User: The target is the host cell division inhibitor Icd-like protein from Erwiniaceae.

Target sequence: MKMTQCKKHSLYVWRFGTTRIDDERETIKPQTVIAHTEHEARSSLDDYICYFAGKRPASPAEISTYQ

Starting minibinder: NLALLLSSGILIIWAVIERPSGRVTVEAAGEPDLLDDSFNERASRFLMRELRKRGVTDPSEKLIKRIVKEFLRKEYGATPKRLVVFIEVVDEPQ

Here is the predicted structure of the unmutated complex.
């Protein structure tokens, strides 16, 4: 499998403005998630309404923290 | 329909600032999603020009918000009802 050559660029830091689903208030706070896909990232924030605001490749240090 | 977004919607500006250069990139989101494809580039260019003119490499959210409002007024004739600004500071990769 050739995953090792591609994994470096398949892990991203996903940027969201977030507000809690049960908070009808409009307090929007920043959150980032390290994930392979937007779907994975959004799944980790399932208590929140998420406004996607871009992504960037994860740094080597960030990749080392991903489990 | 951007004027409609500004009058009744939410505009979120995620400002990514590279250190030490102070280069800025804007990642914007709208609710409703009415931003055109060139918005980020034009906002980034304007914000970087204004910061460079002022000699600022470590801008506050307050300053960025003010500059973004100037951009929106000049480009669209309106300021947003709700504008949320986030700053992310990153070290330059090179």
């Amino acid at each position: 499998m050739k995953m090792t050559q591609c994994k470096k660029h398949s892990l991203y830091v996903w940027r969201f403005g977030t507000t809690r689903i049960d908070d009808e208030r409009e307090t929007i706070k920043p959150q980032t998630v390290i994930a392979h896909t937007e779907h994975e990232a959004r799944s980790s924030l399932d208590d929140y309404i998420c406004y996607f605001a871009g992504k960037r490749p994860a740094s080597p240090a960030e990749i080392s923290t991903y489990q | 329909n951007l004027a409609l977004l500004l009058s009744s919607g939410i505009l979120i500006i995620w400002a990514v600032i590279e250190r030490p250069s102070g280069r800025v990139t804007v990642e914007a989101a709208g609710e409703p999603d009415l931003l055109d494809d060139s918005f980020n580039e034009r906002a980034s260019r304007f914000l970087m020009r204004e910061l460079r003119k002022r000699g600022v490499t470590d801008p506050s959210e307050k300053l960025i918000k003010r500059i973004v409002k100037e951009f929106l007024r000049k480009e669209y004739g309106a300021t947003p009802k709700r504008l949320v600004v986030f700053i992310e500071v990153v070290d330059e990769p090179q």

Model: None of these binders has been made or tested, so all structures and binding effects are predictions.

User: The first variant is W14R/F86Y. On the binder's first strand, W14 rests against target R15, F16, P30, T32 and A53, and on its third, F86 covers target I28, K29 and P30. What happens?

Model: Predicted affinity falls sharply, and no reliable binding pose emerges. Arginine puts a positive charge near target R15 in place of a broad ring, and tyrosine adds a hydroxyl at a largely nonpolar patch. Either could be responsible.

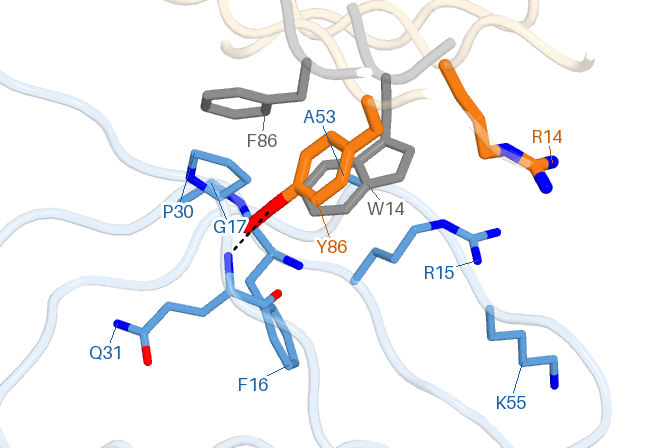
W14R/F86Y near target R15, F16, P30 and A53, with old side chains gray, new ones orange and target residues blue. Each close-up shows one of several predicted models, with close polar atoms joined by dashes; the text follows the consensus of the predictions, so the two can differ.

User: What about R82M/F86V? R82, also on the third strand, only grazes target E26 and I28, while F86 lies on I28 through P30.

Model: This variant ranks far worse, with no dependable placement on the target. Valine may be too short for that patch, but a charge near target E26 disappears too, so the effects cannot be separated.

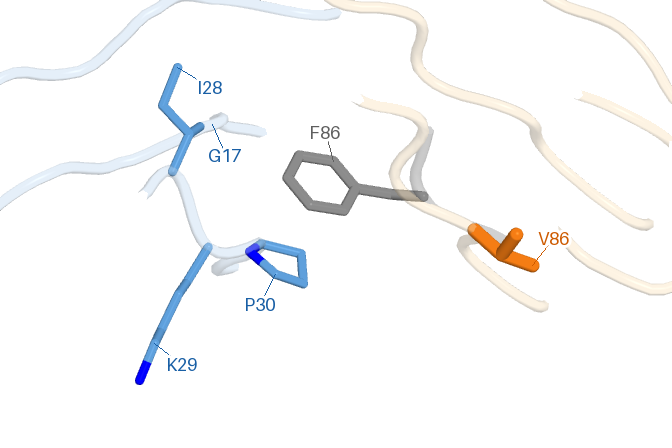
F86V laid onto the earlier design's pose, beside target G17, I28, K29 and P30.

User: And A29T? This alanine on the binder's second strand brushes target F52.

Model: Predicted affinity is essentially unchanged. Threonine hydrogen-bonds to the backbone of target F52 and meets A53, while binder E88 gains packing against target R56. The new bond may only repay the cost of taking a hydroxyl out of water. A29 stays.

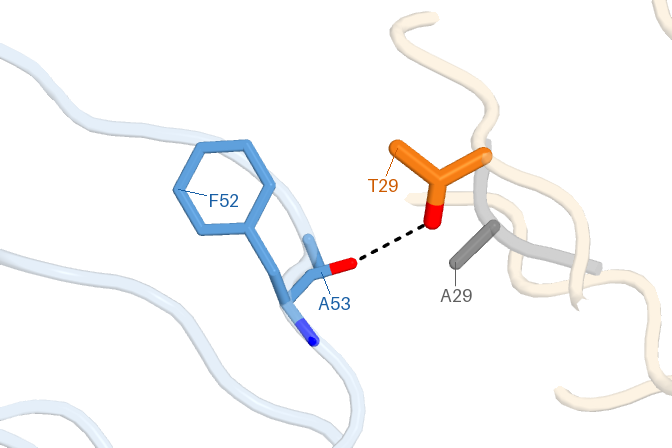
A29T beside target F52 and A53.

User: How does E88F fare? On the third strand, E88 forms salt bridges with target R15 and R56.

Model: The modelled interaction gets weaker, and the pose becomes uncertain. A ring can stack on arginine but cannot balance its charge, so losing the salt bridges is the likely cause.

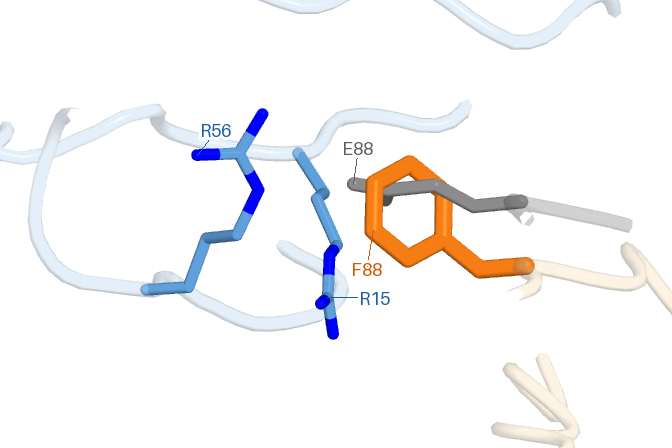
E88F with target R15 and R56.

User: What does E31T do? E31 sits in a binder loop, against target Y51.

Model: It is computed to be favorable and becomes the running best. Threonine makes no lasting contact with the target, so the contacts do not explain the gain. Perhaps a charged group was poorly suited to lying against that ring.

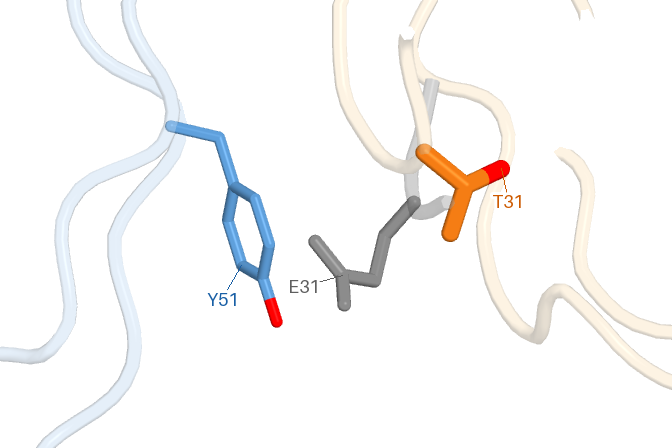
E31T near target Y51.

User: On that background comes E27Y/R42E. Binder E27, on the second strand, touches target A53, and R42, in the second helix, has no steady contact.

Model: Predicted affinity rises, and both replacements join the running best. Y27 lies across target A53 and G54, whose small size plausibly leaves room for a flat ring. E42 makes no steady contact either, though it shifts the binder's charge and may share the credit.

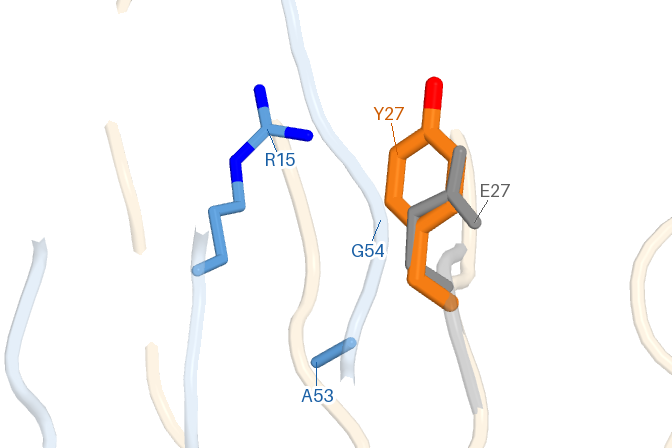
E27Y with target R15, A53 and G54.

User: What of L6I/V90R? Neither L6, in the binder's first helix, nor V90, on its third strand, keeps contact with the target.

Model: The pair ranks better and is carried forward. I6 stays off the interface, while R90 packs against target R56 despite their like charges. Arginines can stack, and nearby binder E88 may ease the repulsion, but neither replacement is tested alone.

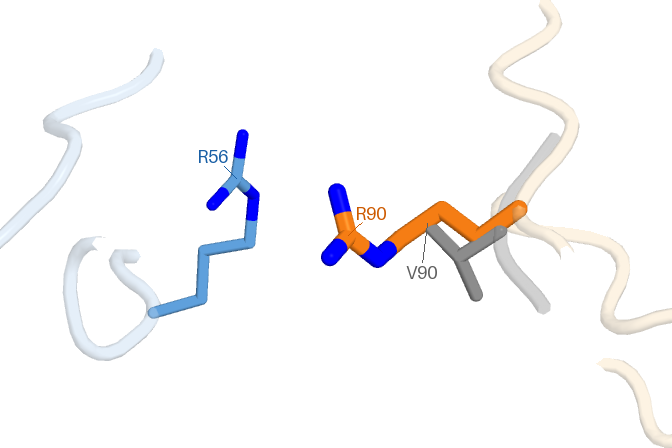
V90R beside target R56.

User: Next is W14I/F86T. W14 spans target R15, F16, P30, T32 and A53, and F86 spans I28 through P30.

Model: This one is predicted to bind much worse. I14 retains only target R15 and P30, and T86 only P30. Binder Y27 loses target G54, E88 and R90 lose R56, and R90 nears the like-charged R15. Binder L35 gains packing on target F52, and R82 a salt bridge to E26, but these apparently cannot make up for the area the rings covered.

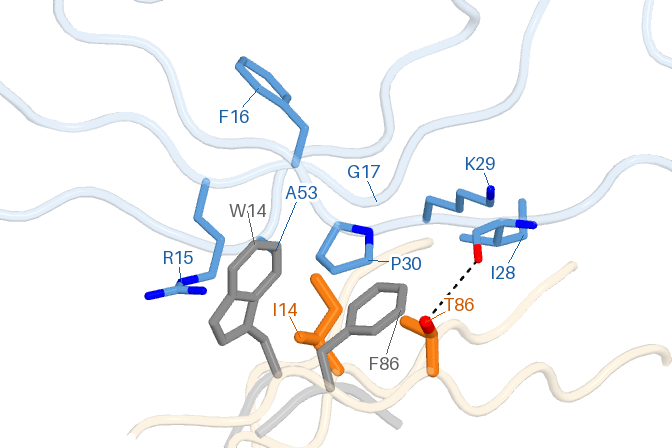
W14I/F86T among target R15, F16, I28, P30 and A53.

User: And A29G/E88Y? In the running best, A29 nestles against target Y51 and A53, and E88 pairs with R15 and R56.

Model: The combination is computed to be strongly unfavorable and yields no trustworthy pose. Tyrosine gives up the negative charge, as phenylalanine did, while glycine removes a packing methyl and may loosen the strand. Both could contribute.

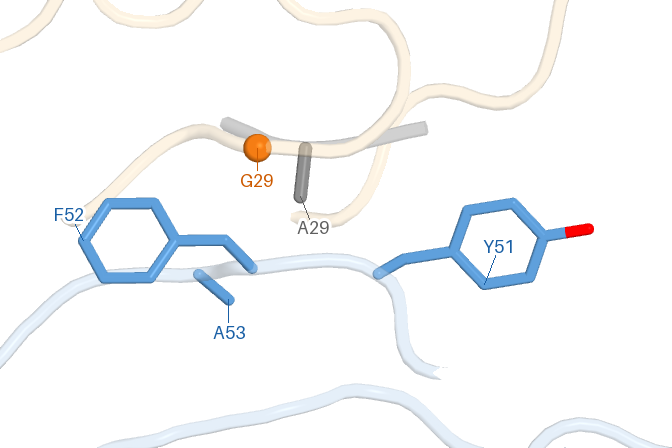
A29G near target Y51, F52 and A53.

User: How about Y27L/R90E? Y27 covers target A53 and G54, and R90 leans on R56.

Model: It ranks about level, so the running best stands. L27 packs against target R15 instead, and E90 forms salt bridges with R15 and R56. Those look attractive, but exposed salt bridges often yield little, or the two replacements may offset each other.

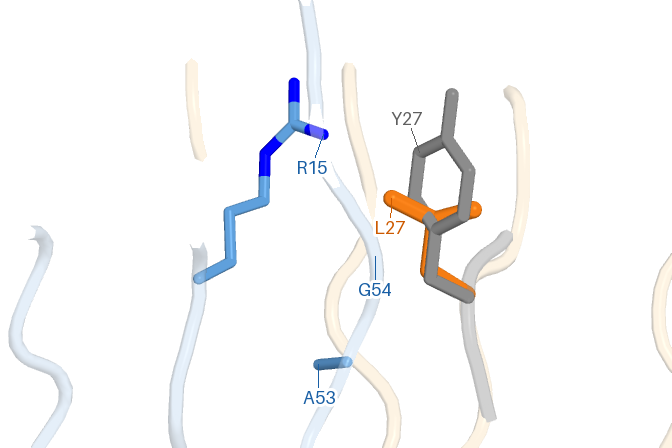
Y27L with target R15, A53 and G54.

User: What happens with Y27E/E88D? Y27 lies on target A53 and G54, and E88 bridges R15 and R56.

Model: The modelled interaction gets much weaker, with no settled pose. Position 27 reverts to a residue that earlier designs tolerated, which casts suspicion on D88. Aspartate keeps the charge but may be too short to reach the arginines, although this variant does not isolate it.

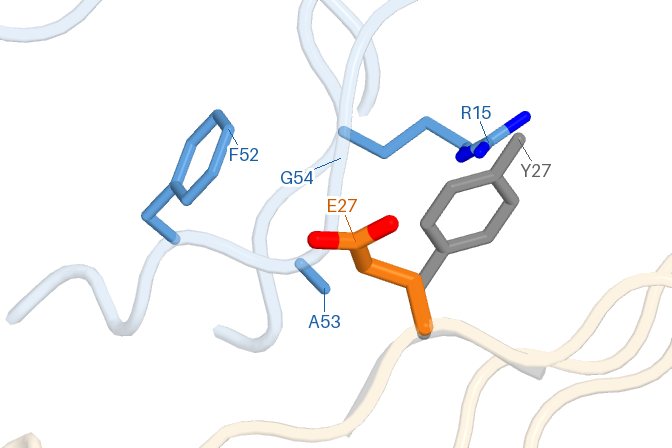
Y27E near target R15, F52, A53 and G54.

User: And V16E/F86K? V16, on the binder's first strand, just skims target R15, while F86 sits on I28 through P30.

Model: Predicted affinity falls steeply, and the binder finds no convincing position. Lysine brings a charge onto a mostly nonpolar patch near target K29, and glutamate suits a strand less well than valine. Either may outweigh any attraction between E16 and target R15.

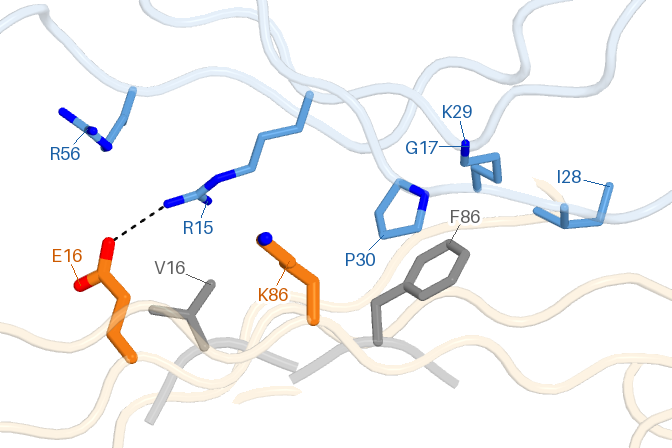
V16E/F86K near target R15, I28, K29, P30 and R56.

User: What about A29F/F86I? A29 contacts target Y51 and A53, and F86 contacts I28 through P30.

Model: The variant ranks far worse and lacks a reliable pose. Phenylalanine may crowd a space that accepts alanine or threonine, and branched isoleucine may cover the other patch poorly. Their shares are unknown.

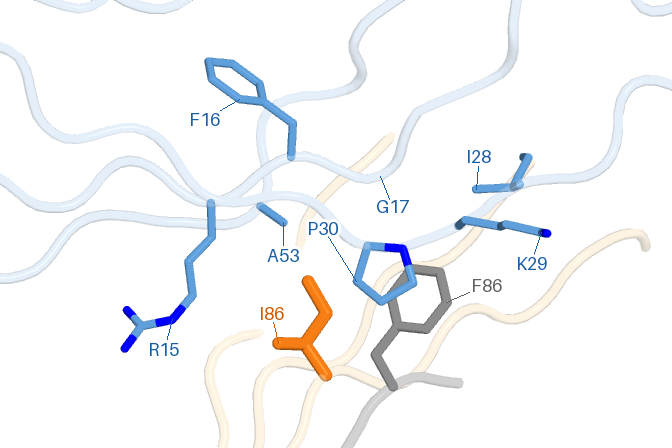
F86I near target G17, I28, K29 and P30.

User: How does F86L do by itself, in place of the ring on target I28, K29 and P30?

Model: It is predicted to bind worse. Leucine holds P30 but loses I28 and K29, and binder R90 comes close to the like-charged target R15. Since leucine is also hydrophobic, the ring's reach and shape probably matter.

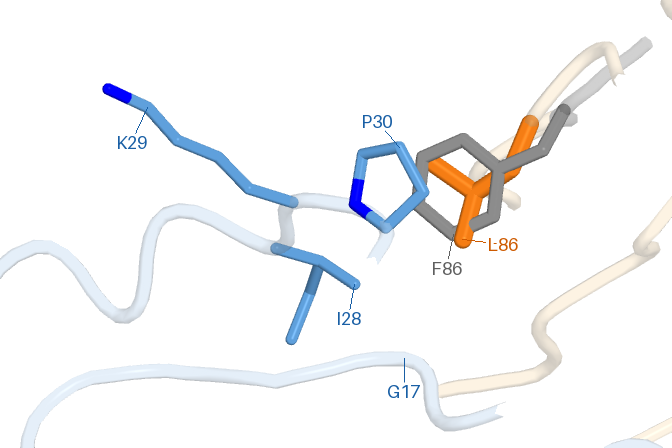
F86L with target G17, I28, K29 and P30.

User: And F86M/E88D, which changes both the ring on target I28 through P30 and the partner of R15 and R56?

Model: Predicted affinity falls a long way, leaving the pose unresolved. Flexible methionine may be a poor substitute for a flat ring, and aspartate may again fall short. Neither can be singled out.

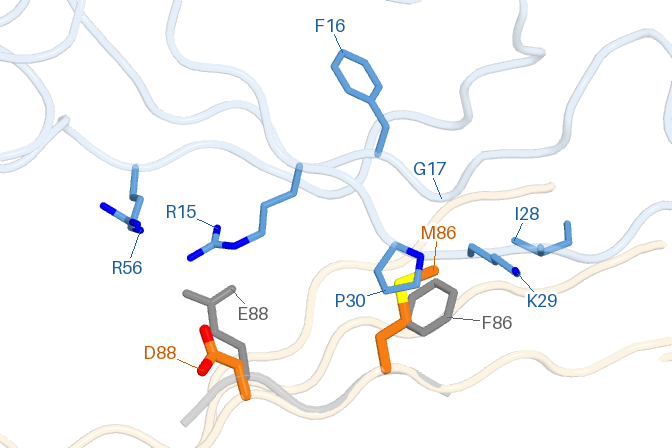
F86M/E88D laid onto the earlier design's pose, near target R15, I28, P30 and R56.

User: What does Y27L/F86L give? Y27 rests on target A53 and G54, and F86 on I28 through P30.

Model: The modelled interaction is about as strong as that of the running best, which is retained. L27 meets target R15, L86 touches only P30, and R90 again approaches R15. Because F86L alone ranks worse, L27 seems to compensate, perhaps through its packing on R15.

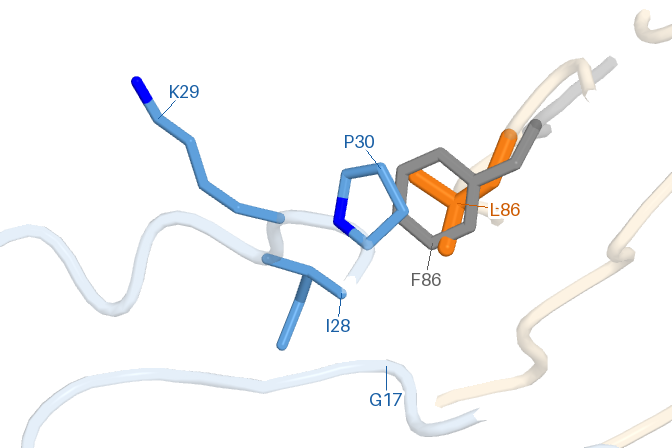
F86L beside target G17, I28, K29 and P30.

User: What about R82M alone? In the running best, R82 hydrogen-bonds to the backbone of target E26.

Model: It is computed to be highly unfavorable, and no credible pose remains. Methionine is long but can neither donate that bond nor complement E26's charge, suggesting that R82 anchors this edge. The earlier R82M/F86V loss therefore need not come from valine.

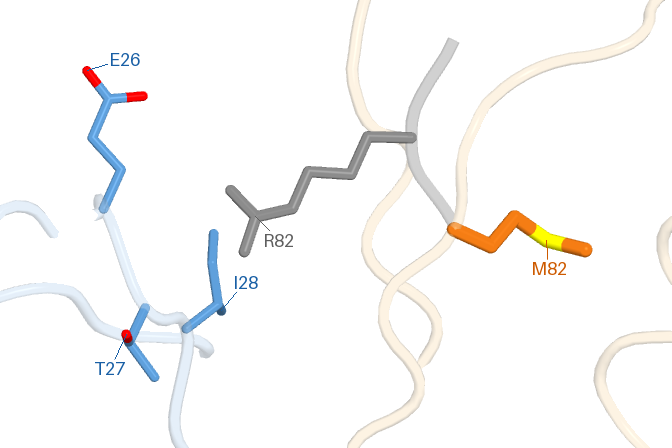
R82M laid onto the earlier design's pose, near target E26, T27 and I28.

User: And R82Q/F86W? R82 holds the backbone of target E26, and F86 covers I28 through P30.

Model: This variant is predicted to bind far worse. Q82 only brushes target E26 and I28, W86 keeps the ring's contacts and adds G17, and binder Y27 loses target G54. The missing hydrogen bond could account for the drop, as with R82M, so tryptophan's own effect is unclear.

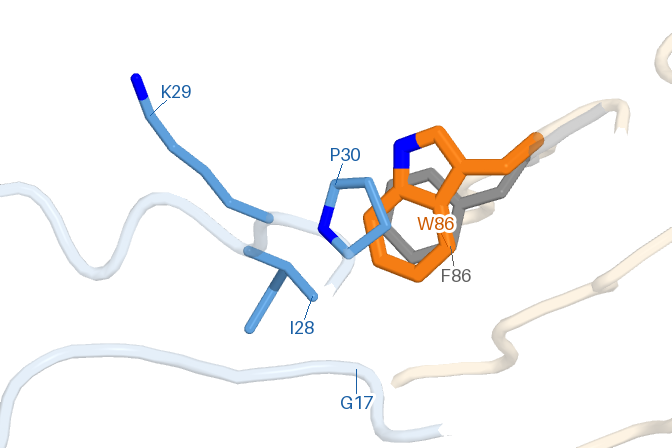
F86W with target G17, I28, K29 and P30.

User: Which design is best overall?

Model: The one carrying L6I/E27Y/E31T/R42E/V90R. It ranks far better than the start, and its interface is predicted with confidence.

Final sequence: NLALLISSGILIIWAVIERPSGRVTVYAAGTPDLLDDSFNEEASRFLMRELRKRGVTDPSEKLIKRIVKEFLRKEYGATPKRLVVFIEVRDEPQ

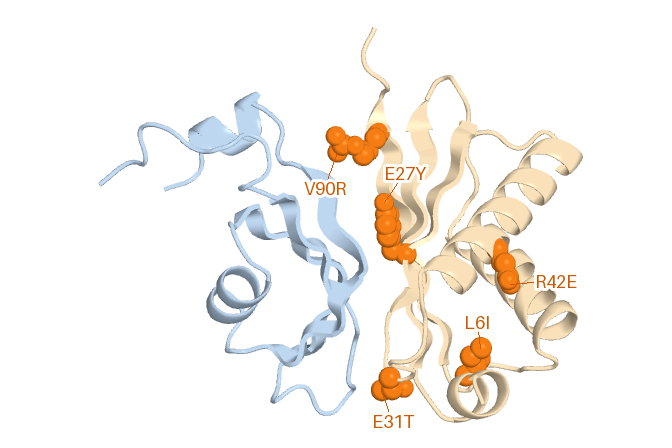
The whole final complex, with the target pale blue, the binder pale orange and side chains that differ from the start as orange spheres.

User: What does this target want from a binder?

Model: The predictions favor nonpolar side chains on the binder's strands, laid against the target's strands and the loop at I28. Binder I10, I12 and V84 gather on target I28, with I12 also reaching Y51. W14 supplies a broad ring over target R15, F16, P30, T32 and A53, though it is never replaced alone. Phenylalanine is the best-supported choice at 86, over target I28 through P30, with leucine keeping pace only alongside L27.

Around that core, the predictions favor arginine at 82 for the backbone of target E26, and glutamate at 88 for target R15 and R56. Binder position 29, by target Y51 and A53, accepts alanine or threonine, and threonine is preferred to glutamate at 31. There is more freedom at 27 and 90, where Y27 with R90 and L27 with E90 rank alike.

The changes to avoid, on these predictions, are removing the arginine at 82, removing or shortening the acid at 88, and trading the rings at 14 and 86 for small or charged side chains, although much of that evidence comes from paired replacements.